# Sequence changes in an antibody Fv modelled against gacX

The target was Rho GTPase-activating protein gacX from Dictyostelium discoideum.

Target sequence: STVEEVNIPLFLHNGFKYIIQHGLGIEGIFRIAGTKDKVKQLQMQLDKGENIDYDASKVDPVDLADLMKIYFRELPDCLLQSDQYDHFISLLTLDRLGQIQKLRELVSSLRPENREMLKQLIWFLGRIAVNSTTNKMSEENLGLVWGPNLLWKGGKAVSTTDMMELMAGAGKIKLIVTLLIEEQEHVF

Starting Fv, numbered sequentially along each chain: VH: QVQLVQSGAEVKKPGASVKVSCKASGYTFTDYAMHWVRQAPGQGLEWMGYIDPSDSYTRYNEKFKGKATMTSDTSASTAYMELSSLRSDDTAVYYCARVYDSWEGYFDYWGQGTTVTVSS VL: DIVMTQSPSTLSASVGDRVTITCKASQSISSYVAWYQQKPGKAPKLLISDASSLESGVPSRFSGSGSGTEFTLTISSLQPDDFATYFCQQYNSYPWTFGQGTKLEIK

Co-folded model of the target and the binder:
Amino acid sequence: STVEEVNIPLFLHNGFKYIIQHGLGIEGIFRIAGTKDKVKQLQMQLDKGENIDYDASKVDPVDLADLMKIYFRELPDCLLQSDQYDHFISLLTLDRLGQIQKLRELVSSLRPENREMLKQLIWFLGRIAVNSTTNKMSEENLGLVWGPNLLWKGGKAVSTTDMMELMAGAGKIKLIVTLLIEEQEHVF
Amino acid sequence: QVQLVQSGAEVKKPGASVKVSCKASGYTFTDYAMHWVRQAPGQGLEWMGYIDPSDSYTRYNEKFKGKATMTSDTSASTAYMELSSLRSDDTAVYYCARVYDSWEGYFDYWGQGTTVTVSS
Amino acid sequence: DIVMTQSPSTLSASVGDRVTITCKASQSISSYVAWYQQKPGKAPKLLISDASSLESGVPSRFSGSGSGTEFTLTISSLQPDDFATYFCQQYNSYPWTFGQGTKLEIK
Repeated sequence: STVEEVNIPLFLHNGFKYIIQHGLGIEGIFRIAGTKDKVKQLQMQLDKGENIDYDASKVDPVDLADLMKIYFRELPDCLLQSDQYDHFISLLTLDRLGQIQKLRELVSSLRPENREMLKQLIWFLGRIAVNSTTNKMSEENLGLVWGPNLLWKGGKAVSTTDMMELMAGAGKIKLIVTLLIEEQEHVF
Repeated sequence: QVQLVQSGAEVKKPGASVKVSCKASGYTFTDYAMHWVRQAPGQGLEWMGYIDPSDSYTRYNEKFKGKATMTSDTSASTAYMELSSLRSDDTAVYYCARVYDSWEGYFDYWGQGTTVTVSS
Repeated sequence: DIVMTQSPSTLSASVGDRVTITCKASQSISSYVAWYQQKPGKAPKLLISDASSLESGVPSRFSGSGSGTEFTLTISSLQPDDFATYFCQQYNSYPWTFGQGTKLEIK
């Protein structure tokens, strides 16, 4: 067990709770766009350090979903750590058992705060996926929409080959996030 | 260069259906949603909805639910919009359009338009 | 749905004139407004996004301003190529909606 407590931002903790309570039945949650000015207002509150009482403010879960994706995209480095990009992508060359084993190793090597945040996010996405018959957001759909928010290569594309690899990588990142959701009990 | 080329004009009788195509080139088809906008004669523009070609997800303006069906063929880089149970007030020019950026909501590339005429 | 109301519906002007077209939203939409130009028989052409950002290749005589509920498109010195119909569009929330259009006619 760890003696060190690693917390995630309060807005995420309370946000996961709120969407579980109010958003599991929303078709296309995390896929459909929220209302831009309302998402901007929430972001400004968060940037000022204000607590957001989602229930009292009757926040639209779709707006909160957008806020969450923006938060991850705007991190100084991606959650899965851009220096690990090639290691994550390469695990797809392995069979399923090897993929799970390598994924567990990569997740274990993440900074503790990133690992804890990833664990809670993936648990939460699993809750969304269990309700996919209603919300139409399967593990693969969630992998598609969350992939670009969680992992990217740190360098700039400077050649045609680099651009082709970036395009091909989007589909591979989808598969990695899908695997995280599907196999979370073996990875965390 | 981005190009959206639509199928030709159609004349239909009330009750028929029509399927308009929009062939995309100059960009990765699955990276951007394809939107449809209609313009009735002498009227303004109405957003009808979109399809995301990456997984065939669709979103419709409530006004056109049940009237329009949007599909795509990723191997042909082509989006389709089918209008069913045509009525005279479905007479319009129908545009396909792509958003500027997958995160934005304004249209920088438009097809040339397809005129659908429903004659009584 | 957010209603976008343009004024005037028709505007007569001469080459060299400064013209202003107004678009009002039925609720606040921050700066999430685009402006389009449409000539007869042609698809709309994007002029301005984010209320004031000029699209690449659009002449500098076009400008946009506004925030909240009121937005304007200005052409500082009208040219023959500018006689067309102009539309505003909000993209703050679905369904995205357009103004009814302003037809700019030669005087």

All structures and binding changes reported here were predicted by computation, and none was measured.

## Candidate 1

Light-chain Y32K replaced a tyrosine that lay against target K36 and D37. The predicted result was a far worse binder, and the starting design remained the current lead. The complex could not be modelled with confidence. Losing the ring and placing a positive charge beside target K36 may both have been unfavorable.

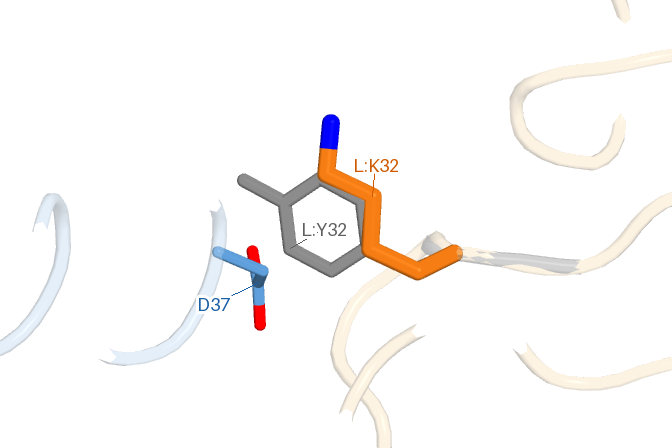
Light-chain Y32K and target D37, with the old binder overlaid on the new pose (old side chain gray, new orange, target blue). Each close-up shows one of several predicted models, with close polar atoms joined by dashes; a bond that most other predictions lack is treated as absent in the text.

## Candidate 2

Heavy-chain R59K and S102L altered an arginine that grazed target I32 and A33 and a serine with no stable target contact. The model rated the pair a slight loss for binding, and it was dropped. Heavy-chain K59 only brushed target I32, L102 found no partner, and heavy-chain D55 lost its packing against target L144. Neither new side chain appeared to offset that loss.

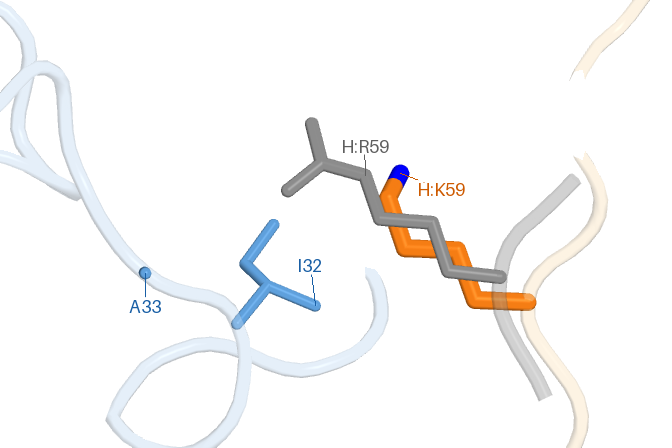
Heavy-chain R59K with target I32 and A33.

## Candidate 3

Heavy-chain R59Y replaced the same arginine at the edge of target I32 and A33. The change was expected to raise affinity slightly, and this design became the current lead. The tyrosine rested against target I32, and heavy-chain D55 gained a hydrogen bond to target N141. An aromatic ring probably suited the nonpolar isoleucine better than a flexible, charged side chain did.

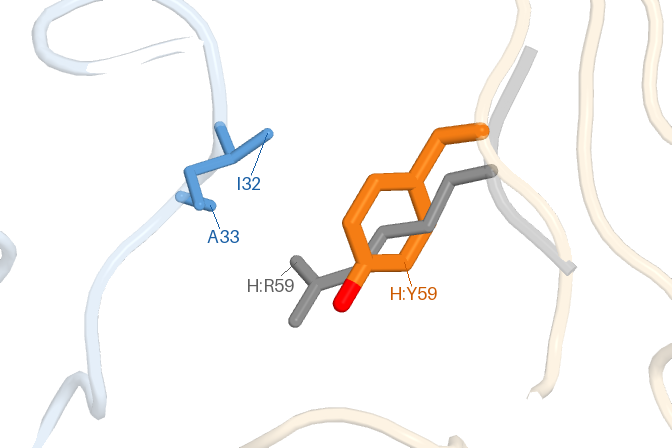
Heavy-chain R59Y with target I32 and A33.

## Candidate 4

Heavy-chain Y59K, D101S and S102E removed the ring on target I32 and altered two CDR-H3 residues without persistent contacts. The prediction was a roughly neutral change, so the current lead was kept. Contact with target I32 became marginal, but heavy-chain E102 formed a salt bridge with target K69, and heavy-chain S54 and Y57 reached target L144 and G28, respectively. These gains may have balanced the loss of the ring.

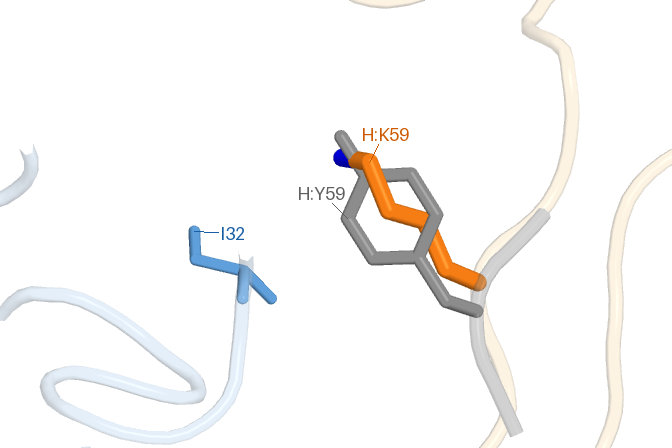
Heavy-chain Y59K with target I32.

## Candidate 5

Heavy-chain Y59K and E104Y replaced the tyrosine on target I32 and a glutamate that skimmed target K36. The model rated them about neutral for binding, and neither was retained. The new lysine and tyrosine made only glancing contacts with target I32 and R73, respectively. The binder shifted, however, bringing heavy-chain W103 against target K36 and V39 and giving light-chain Y91 a backbone hydrogen bond to K36, which possibly compensated.

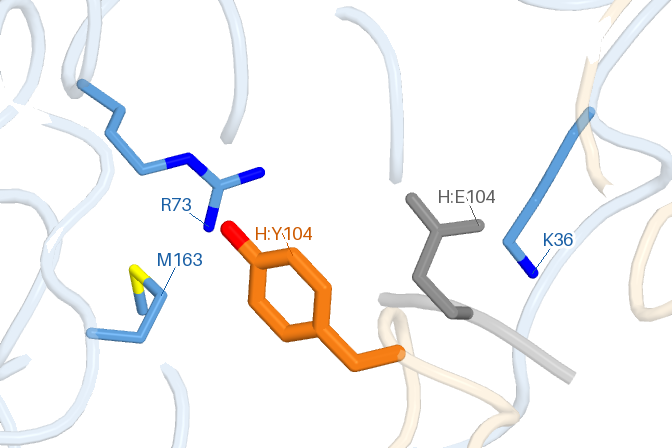
Heavy-chain E104Y with target K36, R73 and M163.

## Candidate 6

Heavy-chain Y59K was combined with light-chain S30Y and S93D. Beforehand, Y59 lay on target I32, S30 brushed target D37 and K40, and S93 rested on target T35. The set was expected to lower affinity and was dropped. In a shifted pose, light-chain Y30 met target K40, light-chain D93 hydrogen-bonded to T35, and heavy-chain Y27 reached target M167. Heavy-chain K59 had no stable contact, and this loss or the shift may have outweighed the gains.

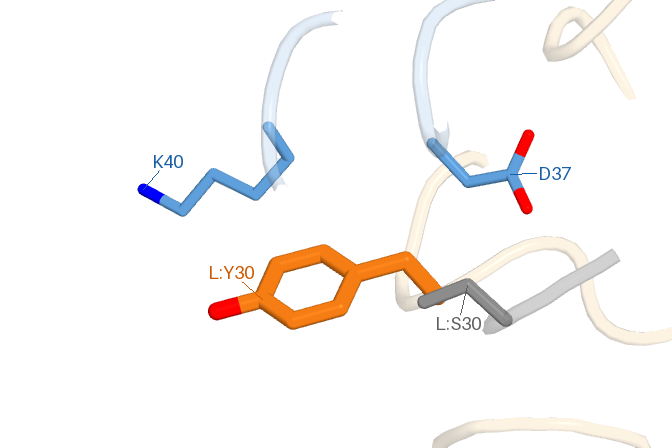
Light-chain S30Y with target D37 and K40.

## Candidate 7

Heavy-chain D31K and Y57D accompanied light-chain S28R and Y32W. In that order, the original residues grazed target M167, lay against R31, grazed D37 and lay against K36. The predicted result was a far worse binder, and the current lead stood. No reliable pose emerged. Removing two interface tyrosines was a plausible cause, but the four changes could not be separated.

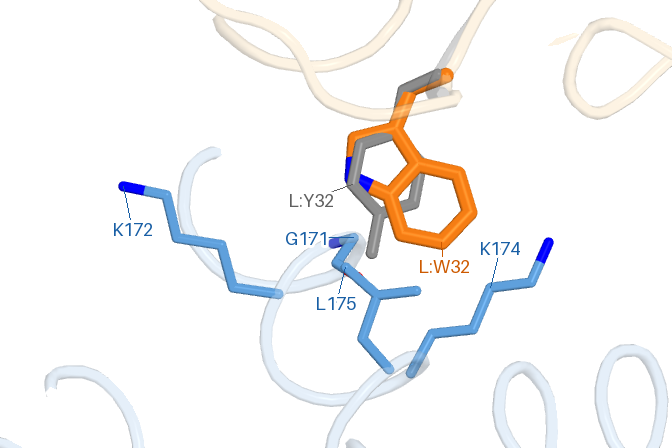
Light-chain Y32W and target G171, K172, K174 and L175, with the old binder overlaid on the new pose.

## Candidate 8

Heavy-chain A33Y was combined with light-chain S30Y, D50A, E55Q and S93E. Of the original residues, only S93, on target T35, and S30, loosely on target D37 and K40, made contact. The model rated the set a slight gain for binding, and all five changes entered the current lead.

Heavy-chain Y33 settled against target R31 and light-chain Y30 against target K40. Light-chain E93 stayed on T35, while A50 and Q55 remained unengaged. Heavy-chain D31 gained a hydrogen bond to the target G171 backbone, and heavy-chain Y32 and Y57 met target M167 and E27, respectively. Rings lying along the long basic side chains may have helped, although no change was isolated.

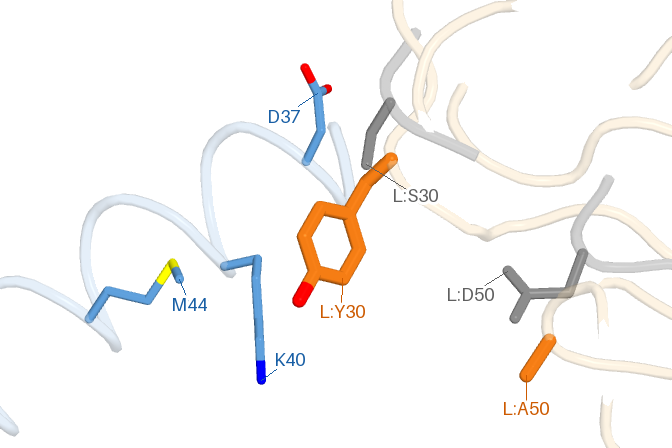
Light-chain S30Y and D50A with target D37, K40 and M44.

## Candidate 9

Heavy-chain S102D and light-chain Y30E replaced an unengaged serine and the tyrosine on target K40. They were expected to lower affinity sharply and were discarded. Light-chain E30 kept the packing and added a salt bridge to K40, whereas heavy-chain D102 found no partner. Heavy-chain Y57, Y100 and W103 gained packing, but heavy-chain D31, Y57 and Y59 lost their respective interactions with target G171, K136 and I32. The cost may have come from this rearrangement, which the new salt bridge did not offset.

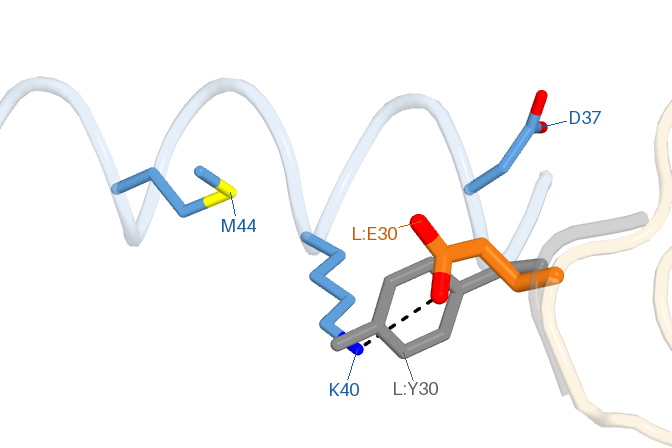
Light-chain Y30E with target D37, K40 and M44.

## Candidate 10

Heavy-chain Y50W was combined with the light-chain reversions A50D and E93S. The tyrosine had only skimmed target R31 and I32, the alanine had no stable contact, and the glutamate lay on target T35. The predicted result was a better binder, which became the current lead.

Heavy-chain W50 pressed against target R31, and contacts at the reverted positions were unchanged. Heavy-chain Y33 and Y57 gained hydrogen bonds to the target R31 backbone and E27, respectively, while heavy-chain Y32 left target M167. The larger indole plausibly enclosed R31 more fully, though the reversions may also have contributed.

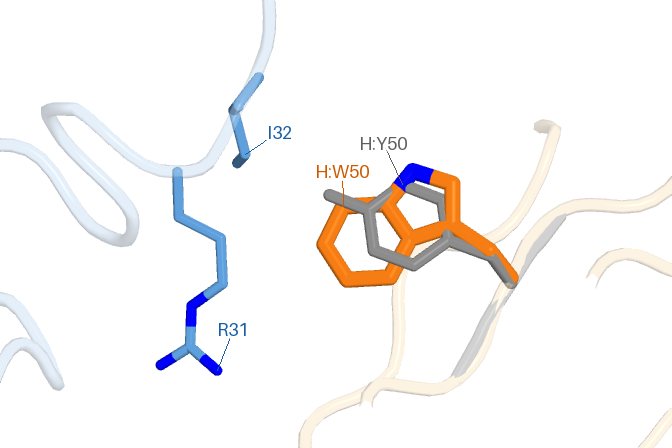
Heavy-chain Y50W with target R31 and I32.

## Candidate 11

Light-chain Y30D replaced the ring lying on target K40. The model rated it a gain for binding, and it was carried forward. The aspartate preserved the packing and added a salt bridge to K40, while heavy-chain Y32 and Y100 came against target M167 and M163, respectively. Charge complementarity was the likely benefit. Glutamate had formed the same bridge in candidate 9, suggesting that the loss there arose from its extra length or from heavy-chain S102D.

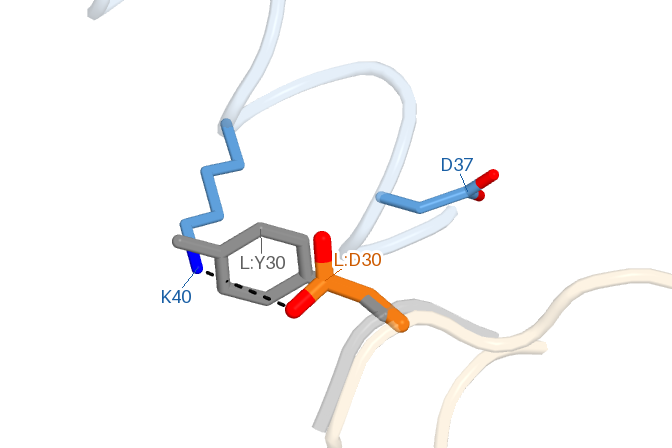
Light-chain Y30D with target D37 and K40.

## Candidate 12

Heavy-chain S102D and W103Y were combined with light-chain S53K. Neither serine had a lasting contact, but W103 lay against target K36, V39, D66 and I70 and made a backbone hydrogen bond to K36. The set was expected to lower affinity and was not adopted.

Heavy-chain Y103 kept only the K36 interactions. The binder moved and found new packing, but heavy-chain D31, Y32 and Y33 lost their respective interactions with target G171, M167 and R31. This wider disruption probably mattered, although it could not be assigned to one change.

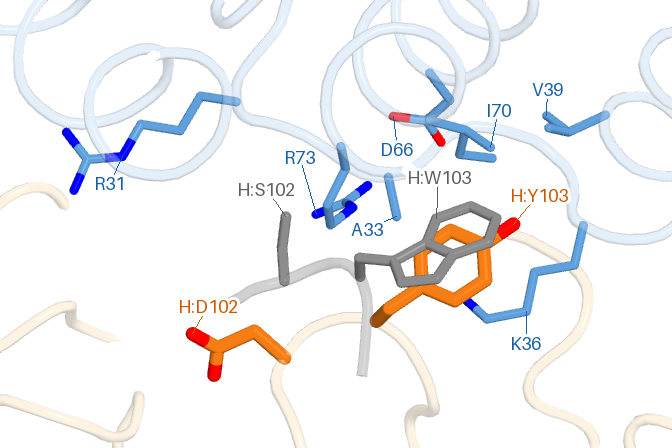
Heavy-chain W103Y and S102D with target R31, A33, K36, V39, D66, I70 and R73.

## Candidate 13

Heavy-chain W103Y alone replaced the tryptophan spanning target K36, V39, D66 and I70. The prediction was an essentially neutral change, and the current lead kept tryptophan. Tyrosine preserved all of these contacts except V39, including the backbone hydrogen bond. Heavy-chain Y100 reached target P148, heavy-chain S102 hydrogen-bonded to the target R31 backbone, and heavy-chain E104 formed a salt bridge with target R73. The smaller ring thus seemed adequate, and was unlikely to explain candidate 12 by itself.

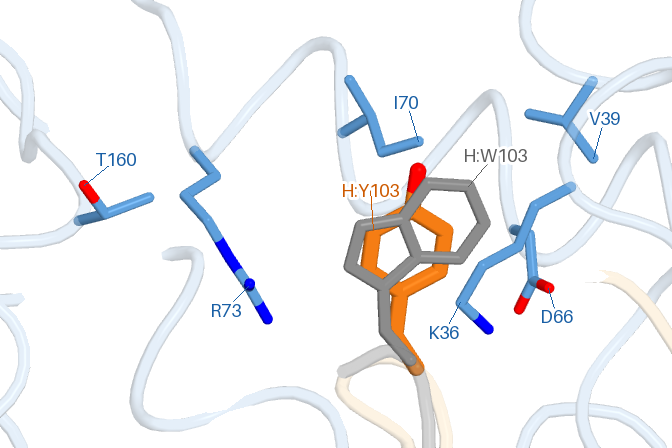
Heavy-chain W103Y with target K36, V39, D66, I70, R73 and T160.

## Candidate 14

Heavy-chain E104D shortened a side chain at the fringe of target K36. The model rated it about neutral for binding, and it was not retained. Aspartate made the same faint contact, although heavy-chain Y32 and Y100 lost their packing on target M167 and M163. Conserving the charge at a peripheral position probably disturbed little of importance.

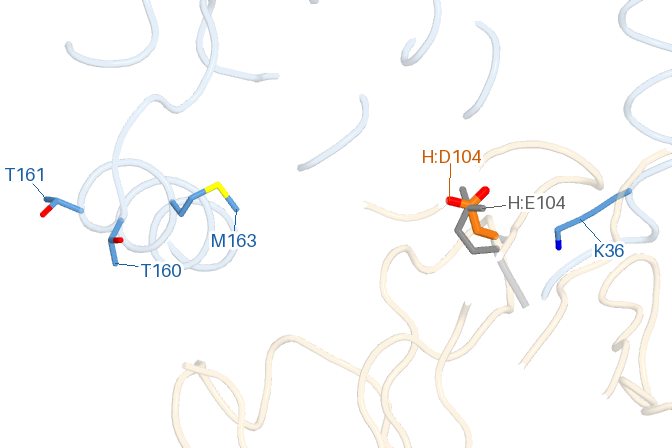
Heavy-chain E104D with target K36, T160, T161 and M163.

## Candidate 15

Heavy-chain S102D alone replaced the CDR-H3 serine that had no stable target contact. It was expected to lower affinity and was rejected. The aspartate remained unpaired and the pose shifted. New packing formed on target K69, M163 and M167, but heavy-chain D31, Y32 and Y33 lost the same interactions as in candidate 12. Charge alone was an unlikely explanation, since glutamate had been tolerated alongside other changes in candidate 4. The shorter aspartate may have introduced a charge without the reach to pair it with target K69.

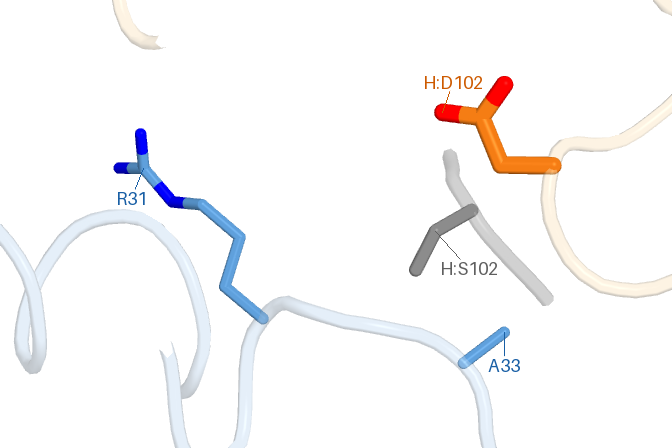
Heavy-chain S102D with target R31 and A33.

## Final design and predicted preferences of the target

Candidate 11 was the best design overall and was predicted to bind far better than the starting Fv. It carried heavy-chain A33Y, Y50W and R59Y and light-chain S30D and E55Q.

Final sequence: VH: QVQLVQSGAEVKKPGASVKVSCKASGYTFTDYYMHWVRQAPGQGLEWMGWIDPSDSYTYYNEKFKGKATMTSDTSASTAYMELSSLRSDDTAVYYCARVYDSWEGYFDYWGQGTTVTVSS VL: DIVMTQSPSTLSASVGDRVTITCKASQSIDSYVAWYQQKPGKAPKLLISDASSLQSGVPSRFSGSGSGTEFTLTISSLQPDDFATYFCQQYNSYPWTFGQGTKLEIK

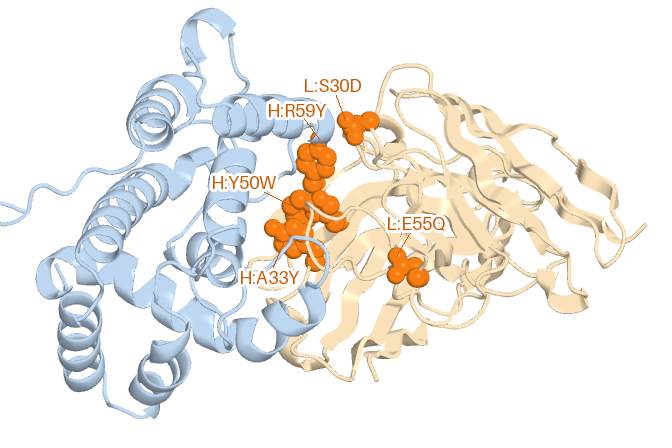
The final complex, with the target pale blue, the binder pale orange and side chains that differ from the start as orange spheres.

The predictions favored aromatic rings and carboxylates around the target's basic residues. Target R31 was surrounded by heavy-chain Y33, W50 and Y57 and formed salt bridges with heavy-chain D52 and D55. Neighboring target I32 slightly favored tyrosine over arginine at heavy-chain position 59. Target K40 favored aspartate at light-chain position 30, and target K174 and R73 paired with heavy-chain D31 and D101, respectively.

Target K36 formed a second center, met by light-chain Y32 and Y91 and by a ring at heavy-chain position 103, where tryptophan and tyrosine performed similarly. Light-chain N92 hydrogen-bonded to target K36 and D37, while light-chain S93 and Y94 covered target T35, I32 and A33.

The predictions disfavored lysine at light-chain position 32 and aspartate at heavy-chain position 102, each unfavorable on its own. Overall, they favored keeping the rings around target R31 and K36, retaining serine at heavy-chain position 102, and adding acidic side chains where they could reach a basic partner without displacing existing contacts.